The target is an SH3b domain-containing protein from Streptomyces: MLRTLRRLSALTLIPAALALPLAGTATATSTPPSGIGTGYPLSNYVGTPHPLLDVGTTCTRVTDTRSAKNSEDSGRVITLYLDPRCETPVAIIPPGDGWAWIAEVGAMSYTTSAA

The starting binder is a nanobody, numbered sequentially along its chain: QVQLVESGGGLVQAGDSLRVSCAGSGFTFSYYVMGWFRQAPGKEREFVASIVLDDKINYADSVRGRFTISRDNAESMMYLQMNSLKPEDTAVYYCAAYKLNSPYYRDIDTYDYWGQGTQVTVSS

Backbone model:
Amino acid sequence: MLRTLRRLSALTLIPAALALPLAGTATATSTPPSGIGTGYPLSNYVGTPHPLLDVGTTCTRVTDTRSAKNSEDSGRVITLYLDPRCETPVAIIPPGDGWAWIAEVGAMSYTTSAA
Amino acid sequence: QVQLVESGGGLVQAGDSLRVSCAGSGFTFSYYVMGWFRQAPGKEREFVASIVLDDKINYADSVRGRFTISRDNAESMMYLQMNSLKPEDTAVYYCAAYKLNSPYYRDIDTYDYWGQGTQVTVSS
Repeated sequence: MLRTLRRLSALTLIPAALALPLAGTATATSTPPSGIGTGYPLSNYVGTPHPLLDVGTTCTRVTDTRSAKNSEDSGRVITLYLDPRCETPVAIIPPGDGWAWIAEVGAMSYTTSAA
Repeated sequence: QVQLVESGGGLVQAGDSLRVSCAGSGFTFSYYVMGWFRQAPGKEREFVASIVLDDKINYADSVRGRFTISRDNAESMMYLQMNSLKPEDTAVYYCAAYKLNSPYYRDIDTYDYWGQGTQVTVSS
């Protein structure tokens, strides 16, 4: 039997350079999620994010989701499933919470419900 | 702190019914997988039933059709209605819970919280 490992520690050193106004201008990139949460292709919220929408009880397919977060103010619970038909639940993510590791194969579908 | 307390065990005759209950505190019931396990004398603890999302219910083959799991999330209560009891159902019945983070609801090692157990004895 395999217990779920909830977190993998990955230390990434990101060189951040803040320079004088002429040399240090950084381009701010804003890619806000258009949904109530965010899915990630790797564990521990790593990789290119994609939005999770408020889909209600409609079983909705998802890919590239091995970790996920639910926005603090979403008012919704996100339920993730291992299969494409919402039959095998693997994570329940209340508002403001996250799931750092979603099974060995990742989630294949999700629903949302009232918090 | 999370607590689970079973009640309702007892001595019954084969063919009788019995309902055991589990009262929970210290967690939001609806975010958890709740399960019943049992341990007969001299045997390993085994899966009986589980419930999550109120509509995802699973039973061990040995109890399917005779036992019914249910829960009341507002009152933080889980129930196991046991009908058509047999002497081989004699065991200590444990309620258990884990926050849904894996699909392995049959494995005792998946569950983080356990009650103390309630004895069910079925005489022939």

All structures and outcomes described here are computed predictions, unverified by measurement.

## Step 1: L53F/N101A

L53F/N101A sharply lowers the predicted affinity of the starting design, the first parent. Binder L53 lies against target T79, Y81, P89 and I92, and binder N101 against target W99. The variant cannot be placed reliably. A rigid ring may fit poorly at 53, but the two effects are not separated.

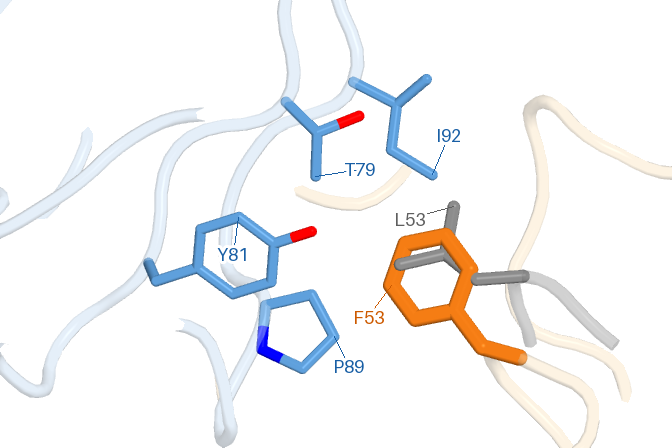
L53F beside target T79, Y81, P89 and I92, with the old side chain gray, the new one orange and the target blue. Only one of the repeated predictions is pictured each time, with dashes for its possible hydrogen bonds; the text counts only contacts that most of the models share.

## Step 2: S30E/D107N

Relative to the parent, S30E/D107N improves modelled binding. Binder residue 30, in CDR1, only grazes target I92 before and after, and 107, in CDR3, has no lasting contact, so neither directly explains the gain.

Elsewhere, binder V52 meets target P89, and binder L100 and N101 gain backbone hydrogen bonds to target I92 and W99, respectively. Binder L53 leaves target T79 and I92, and binder K56 loses its bond to the target's C86 backbone. This variant becomes the parent.

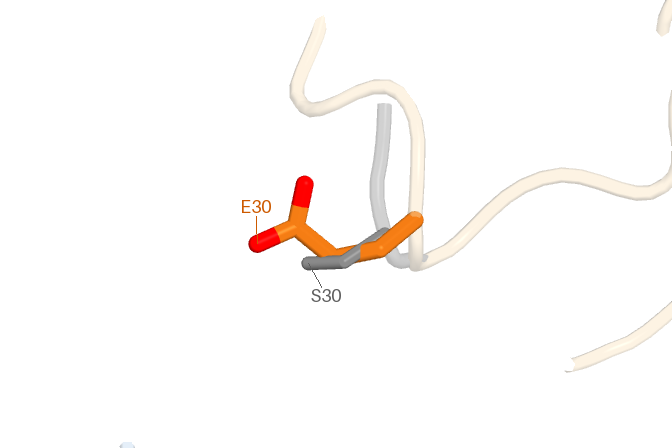
S30E, with no target residue near enough to be drawn.

## Step 3: N101F/Y105I

The prediction for N101F/Y105I is a large loss of binding. In the parent, N101 makes backbone hydrogen bonds to target V90 and W99, while Y105 rests on target P89 and bonds to its backbone. Isoleucine has neither ring nor hydroxyl, which may be why no dependable complex emerges.

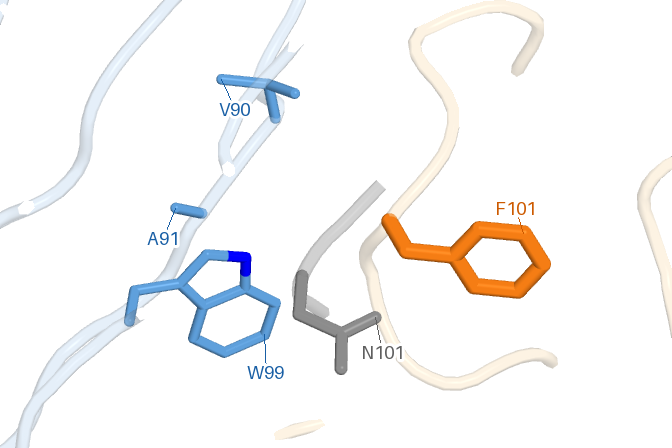
N101F beside target V90, A91 and W99.

## Step 4: Y104H/Y105E

Y104H/Y105E badly hurts computed binding and leaves the binder's placement uncertain. The parent's two tyrosines cover target W101 and P89, respectively. Histidine offers less nonpolar surface, and glutamate would bring a charge against proline, so both may weaken the packing.

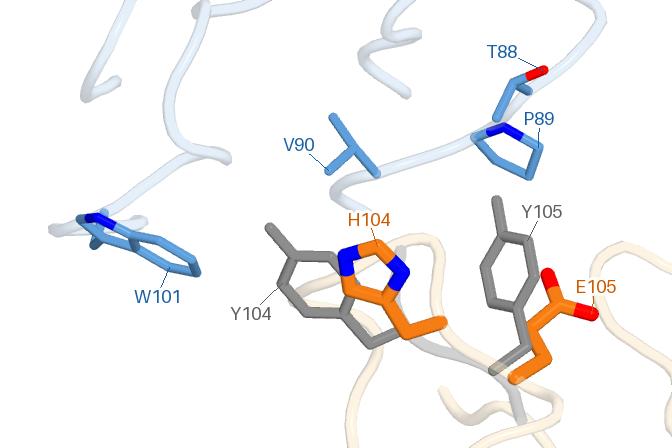
Y104H/Y105E beside target T88, P89, V90 and W101.

## Step 5: K56Y/R106T

K56Y/R106T raises the binder's predicted affinity. In CDR2, K56 touches only target P89, whereas Y56 reaches target E87 as well. Binder residue 106 has no stable contact in either form, and binder L53 loses target Y81. A broad ring plausibly covers this target loop better than a flexible lysine, though R106T may contribute. Both substitutions pass into the new parent.

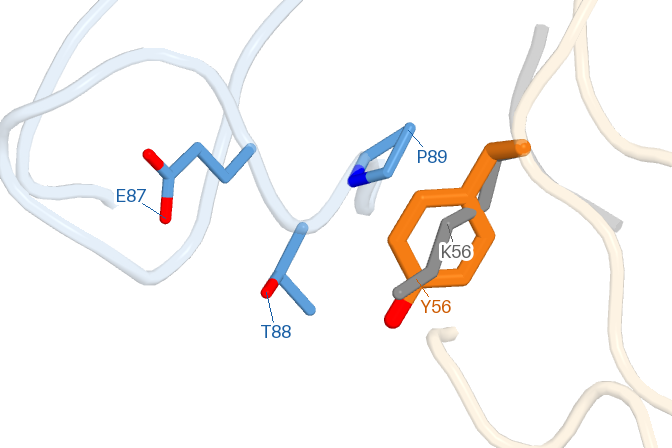
K56Y beside target E87, T88 and P89.

## Step 6: L100R/S102Y

Compared with the parent, L100R/S102Y greatly reduces expected binding. Binder L100 lies along target P89, V90, A91 and I92, and the backbones of binder residues 100 and 102 pair with target I92 and V90, respectively. The variant has no clear binding mode, suggesting that charge or bulk disrupts this close approach to a nonpolar strand.

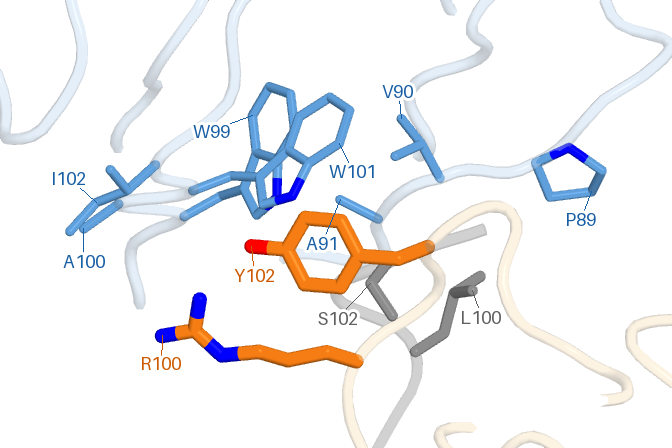
L100R/S102Y laid onto the parent's pose, near target P89, V90, A91, W99 and W101.

## Step 7: L100W/N101I

For L100W/N101I, the computed result is a large loss, with no reliable placement. Tryptophan keeps binder position 100 hydrophobic but may be too large for leucine's site along target P89 to I92. Branched isoleucine could also disturb the binder's backbone bond from 101 to target W99.

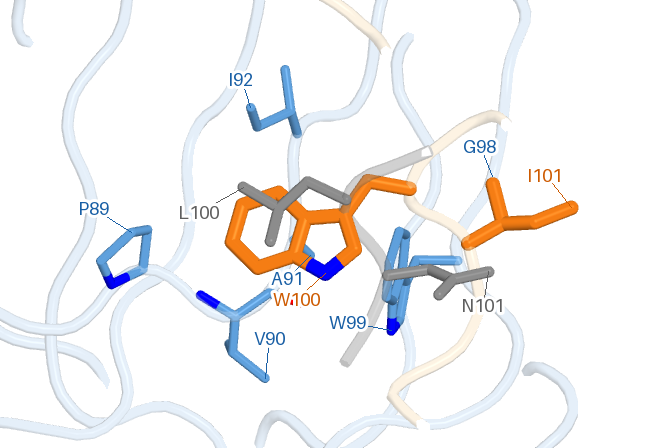
L100W/N101I beside target P89 to I92, G98 and W99.

## Step 8: Y31W/Y105H

When modelled, Y31W/Y105H hurts binding. Binder W31 keeps the tyrosine's contacts with target V77, I92 and P94, but H105 gives up both the packing and the hydrogen bond at target P89. The shorter side chain at 105 is the likelier cause, although it is not tested alone.

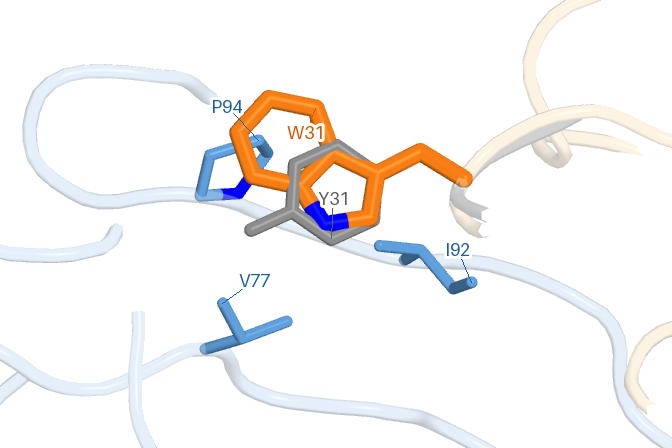
Y31W beside target V77, I92 and P94, with the parent laid onto the new pose.

## Step 9: Y56F/N101A

Y56F/N101A lowers predicted affinity. Binder F56 retains target E87 and P89 and adds C86, while binder A101 keeps the backbone bond to target W99 and adds one to V90. Backbone bonds can thus survive a change of side chain, but these contacts do not explain the decline.

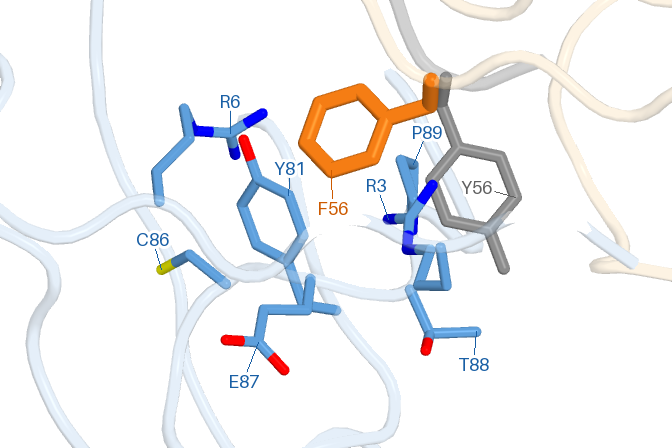
Y56F near target Y81, C86, E87, T88 and P89.

## Step 10: Y31L/Y105R

Against the parent, Y31L/Y105R reduces modelled binding severely, and no convincing complex forms. The binder loses one ring from target V77, I92 and P94 and another from target P89. Aromatic faces generally pack well against proline, and leucine and arginine may be poor replacements.

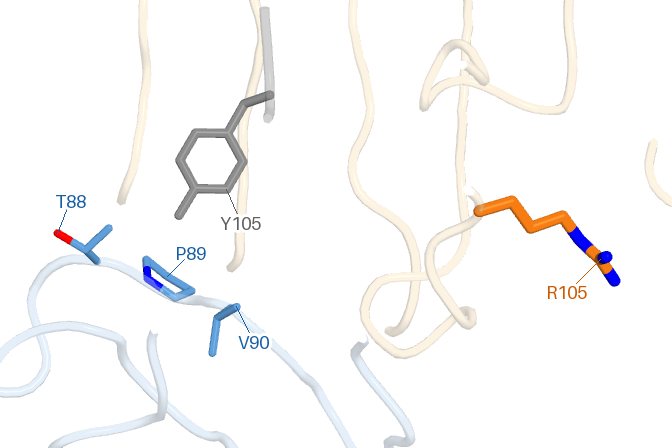
Y105R laid onto the parent's pose, beside target T88, P89 and V90.

## Step 11: Y31F/P103A

The expected effect of Y31F/P103A is a large loss of binding. Binder F31 still covers target V77, I92 and P94. Binder P103 sits against target L82, V90 and W101, whereas A103 only brushes L82, T88, P89 and V90. Losing proline's packing and rigidity probably matters, though a role for the Y31 hydroxyl remains possible.

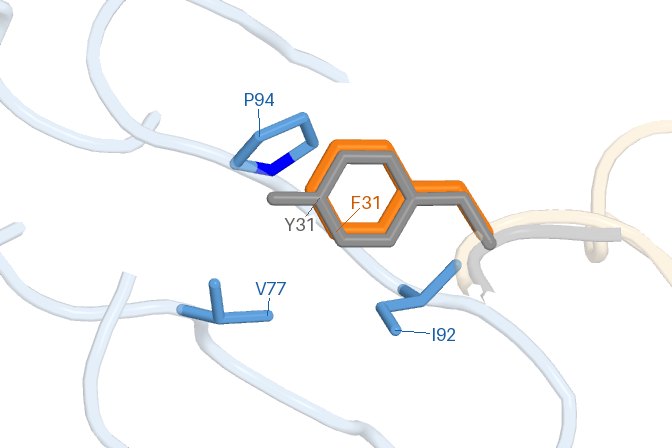
Y31F beside target V77, I92 and P94.

## Step 12: L100N/Y105E

L100N/Y105E is computed to hurt binding greatly, leaving the interface unresolved. Binder L100 and Y105 both lean on target P89, and the leucine continues along the strand to I92. Burying an amide and a carboxylate there would probably cost hydration with little in return.

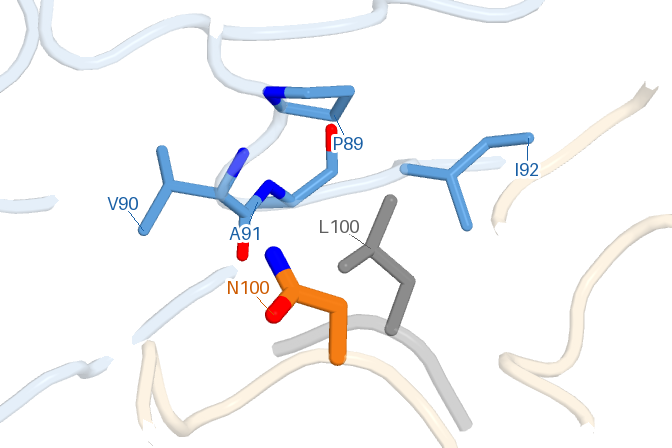
L100N laid onto the parent's pose, beside target P89 to I92.

## Step 13: Y31L/L100M

With Y31L/L100M, predicted affinity falls steeply and the binder has no settled position. The parent's Y31 and L100 share target I92. Both replacements are hydrophobic, which suggests that this surface also selects for shape.

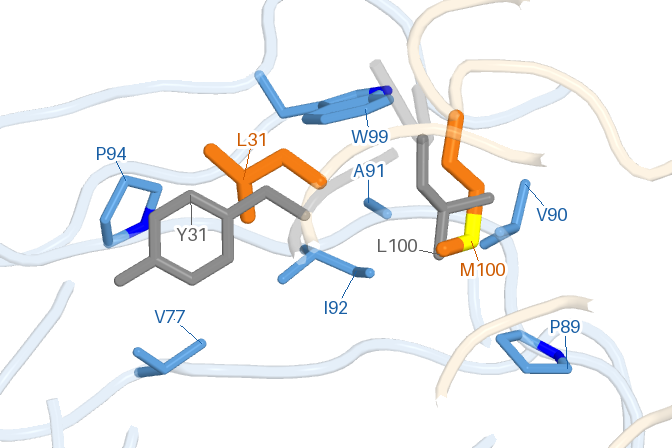
Y31L/L100M beside target V77, P89 to I92, P94 and W99.

## Step 14: V52A/L100T

V52A/L100T leaves modelled binding far below the parent's. Binder V52 and L100 both meet target P89, and both substitutions remove nonpolar surface. The proline and adjoining strand may be left poorly covered, though the variant's own contacts cannot be assigned.

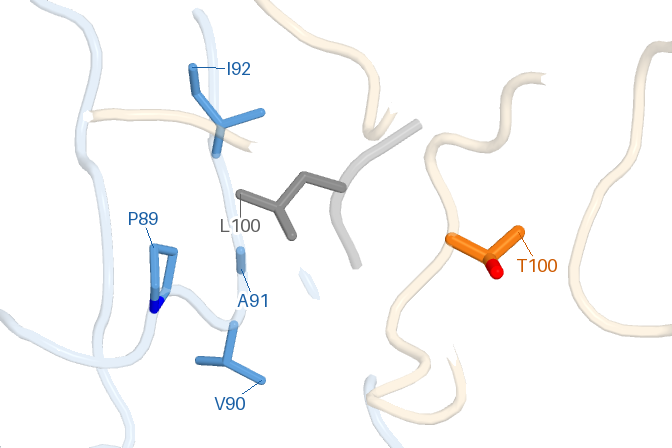
L100T laid onto the parent's pose, beside target P89 to I92.

## Step 15: Y31T/L100F

The forecast for Y31T/L100F is a large loss of binding, with no trustworthy structure. Threonine is probably too short to span target V77, I92 and P94, while phenylalanine may crowd the backbone pairing between binder residue 100 and target I92.

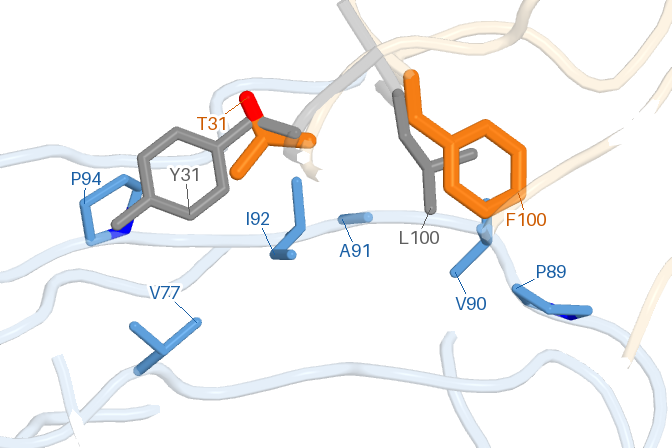
Y31T/L100F laid onto the parent's pose, beside target V77, P89 to I92 and P94.

## Step 16: Y56T/L100M

Y56T/L100M strongly hurts expected binding and leaves the orientation in doubt. Threonine removes the ring that covers target E87 and P89, and methionine puts a flexible chain where leucine fits the target strand. Both variants carrying L100M fare badly, which implicates it without isolating it.

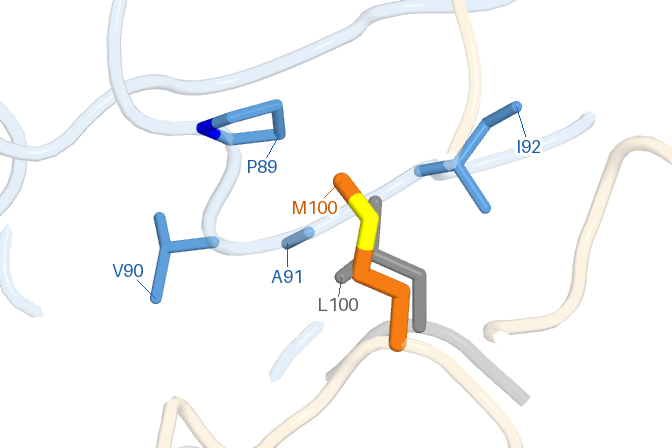
L100M laid onto the parent's pose, beside target P89 to I92.

## Step 17: N101F/P103I

N101F/P103I lowers computed affinity by a wide margin. Binder F101 trades the bond to target W99 for packing on W101, and binder I103 keeps target L82 and V90 but exchanges W101 for T88. Binder L53 regains target I92, yet L100 loses its backbone bond to that residue and Y105 its packing on target P89. The new nonpolar contacts apparently cannot compensate for a disturbed CDR3.

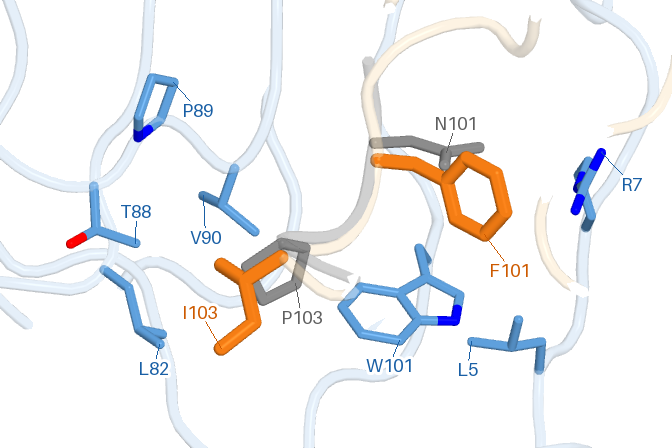
N101F/P103I near target L82, T88, V90 and W101, with the parent laid onto the new pose.

## Step 18: L53I/Y56E

Relative to the parent, L53I/Y56E greatly reduces predicted binding, and no firm arrangement is found. Binder L53 and Y56 both touch target P89. Glutamate may be repelled by target E87, and isoleucine's branch near the backbone may alter the fit of CDR2.

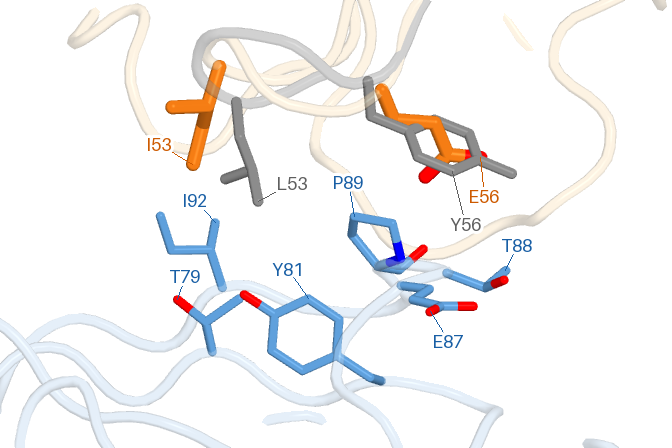
L53I/Y56E laid onto the parent's pose, near target T79, Y81, E87 and P89.

## Step 19: Y56T/P103R

The modelled outcome of Y56T/P103R is a large loss, with an ill-defined complex. Threonine offers target E87 and P89 less surface than tyrosine. Arginine probably suits the nonpolar patch of target L82, V90 and W101 less well than compact proline.

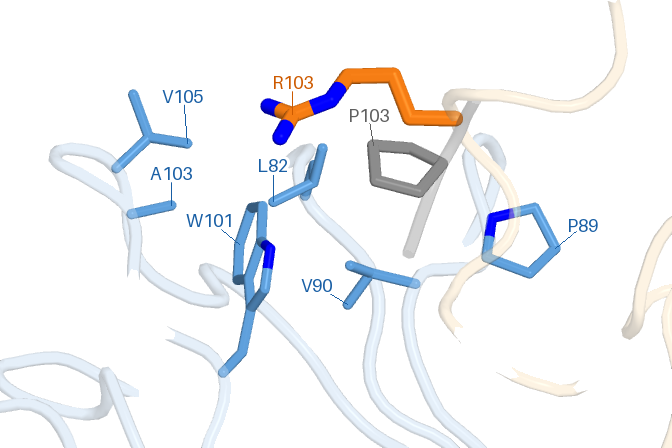
P103R laid onto the parent's pose, near target L82, P89, V90 and W101.

## What the target asks of a binder

The best design is that of step 5, S30E/K56Y/R106T/D107N, which has a confidently modelled interface and is predicted to bind far better than the start.

Its sequence is: QVQLVESGGGLVQAGDSLRVSCAGSGFTFEYYVMGWFRQAPGKEREFVASIVLDDYINYADSVRGRFTISRDNAESMMYLQMNSLKPEDTAVYYCAAYKLNSPYYTNIDTYDYWGQGTQVTVSS

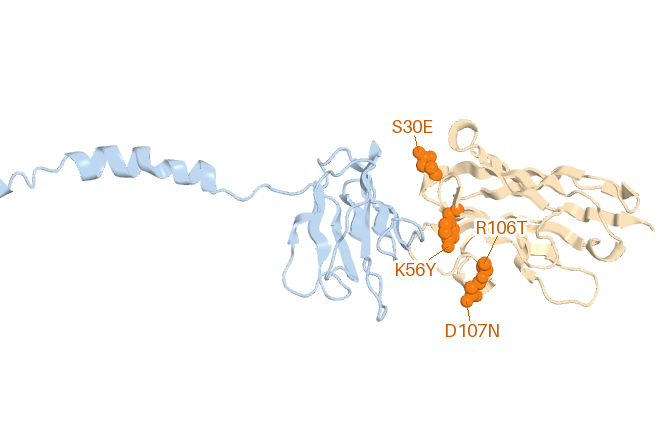
The final complex, with the target pale blue, the binder pale orange and side chains that differ from the start as orange spheres.

The predictions favor a CDR3 that follows the target strand from V90 to I92, with backbone bonds from binder L100 and S102 to that strand and from N101 to target W99. They favor leucine at binder position 100, proline at 103 against target L82, V90 and W101, and tyrosine at 105 against target P89. Binder K99 forms a salt bridge with target D97, though it is never varied.

Around this core, the preferred binder has Y31 over target V77, I92 and P94, aliphatic V52 and L53 on target P89, and Y56 across target E87 and P89. The predictions disfavor replacing these tyrosines, bringing charge onto the nonpolar patches, and reshaping binder residues 100 to 103, even with other hydrophobic side chains. Because every step changes two residues, each single-position preference remains an inference.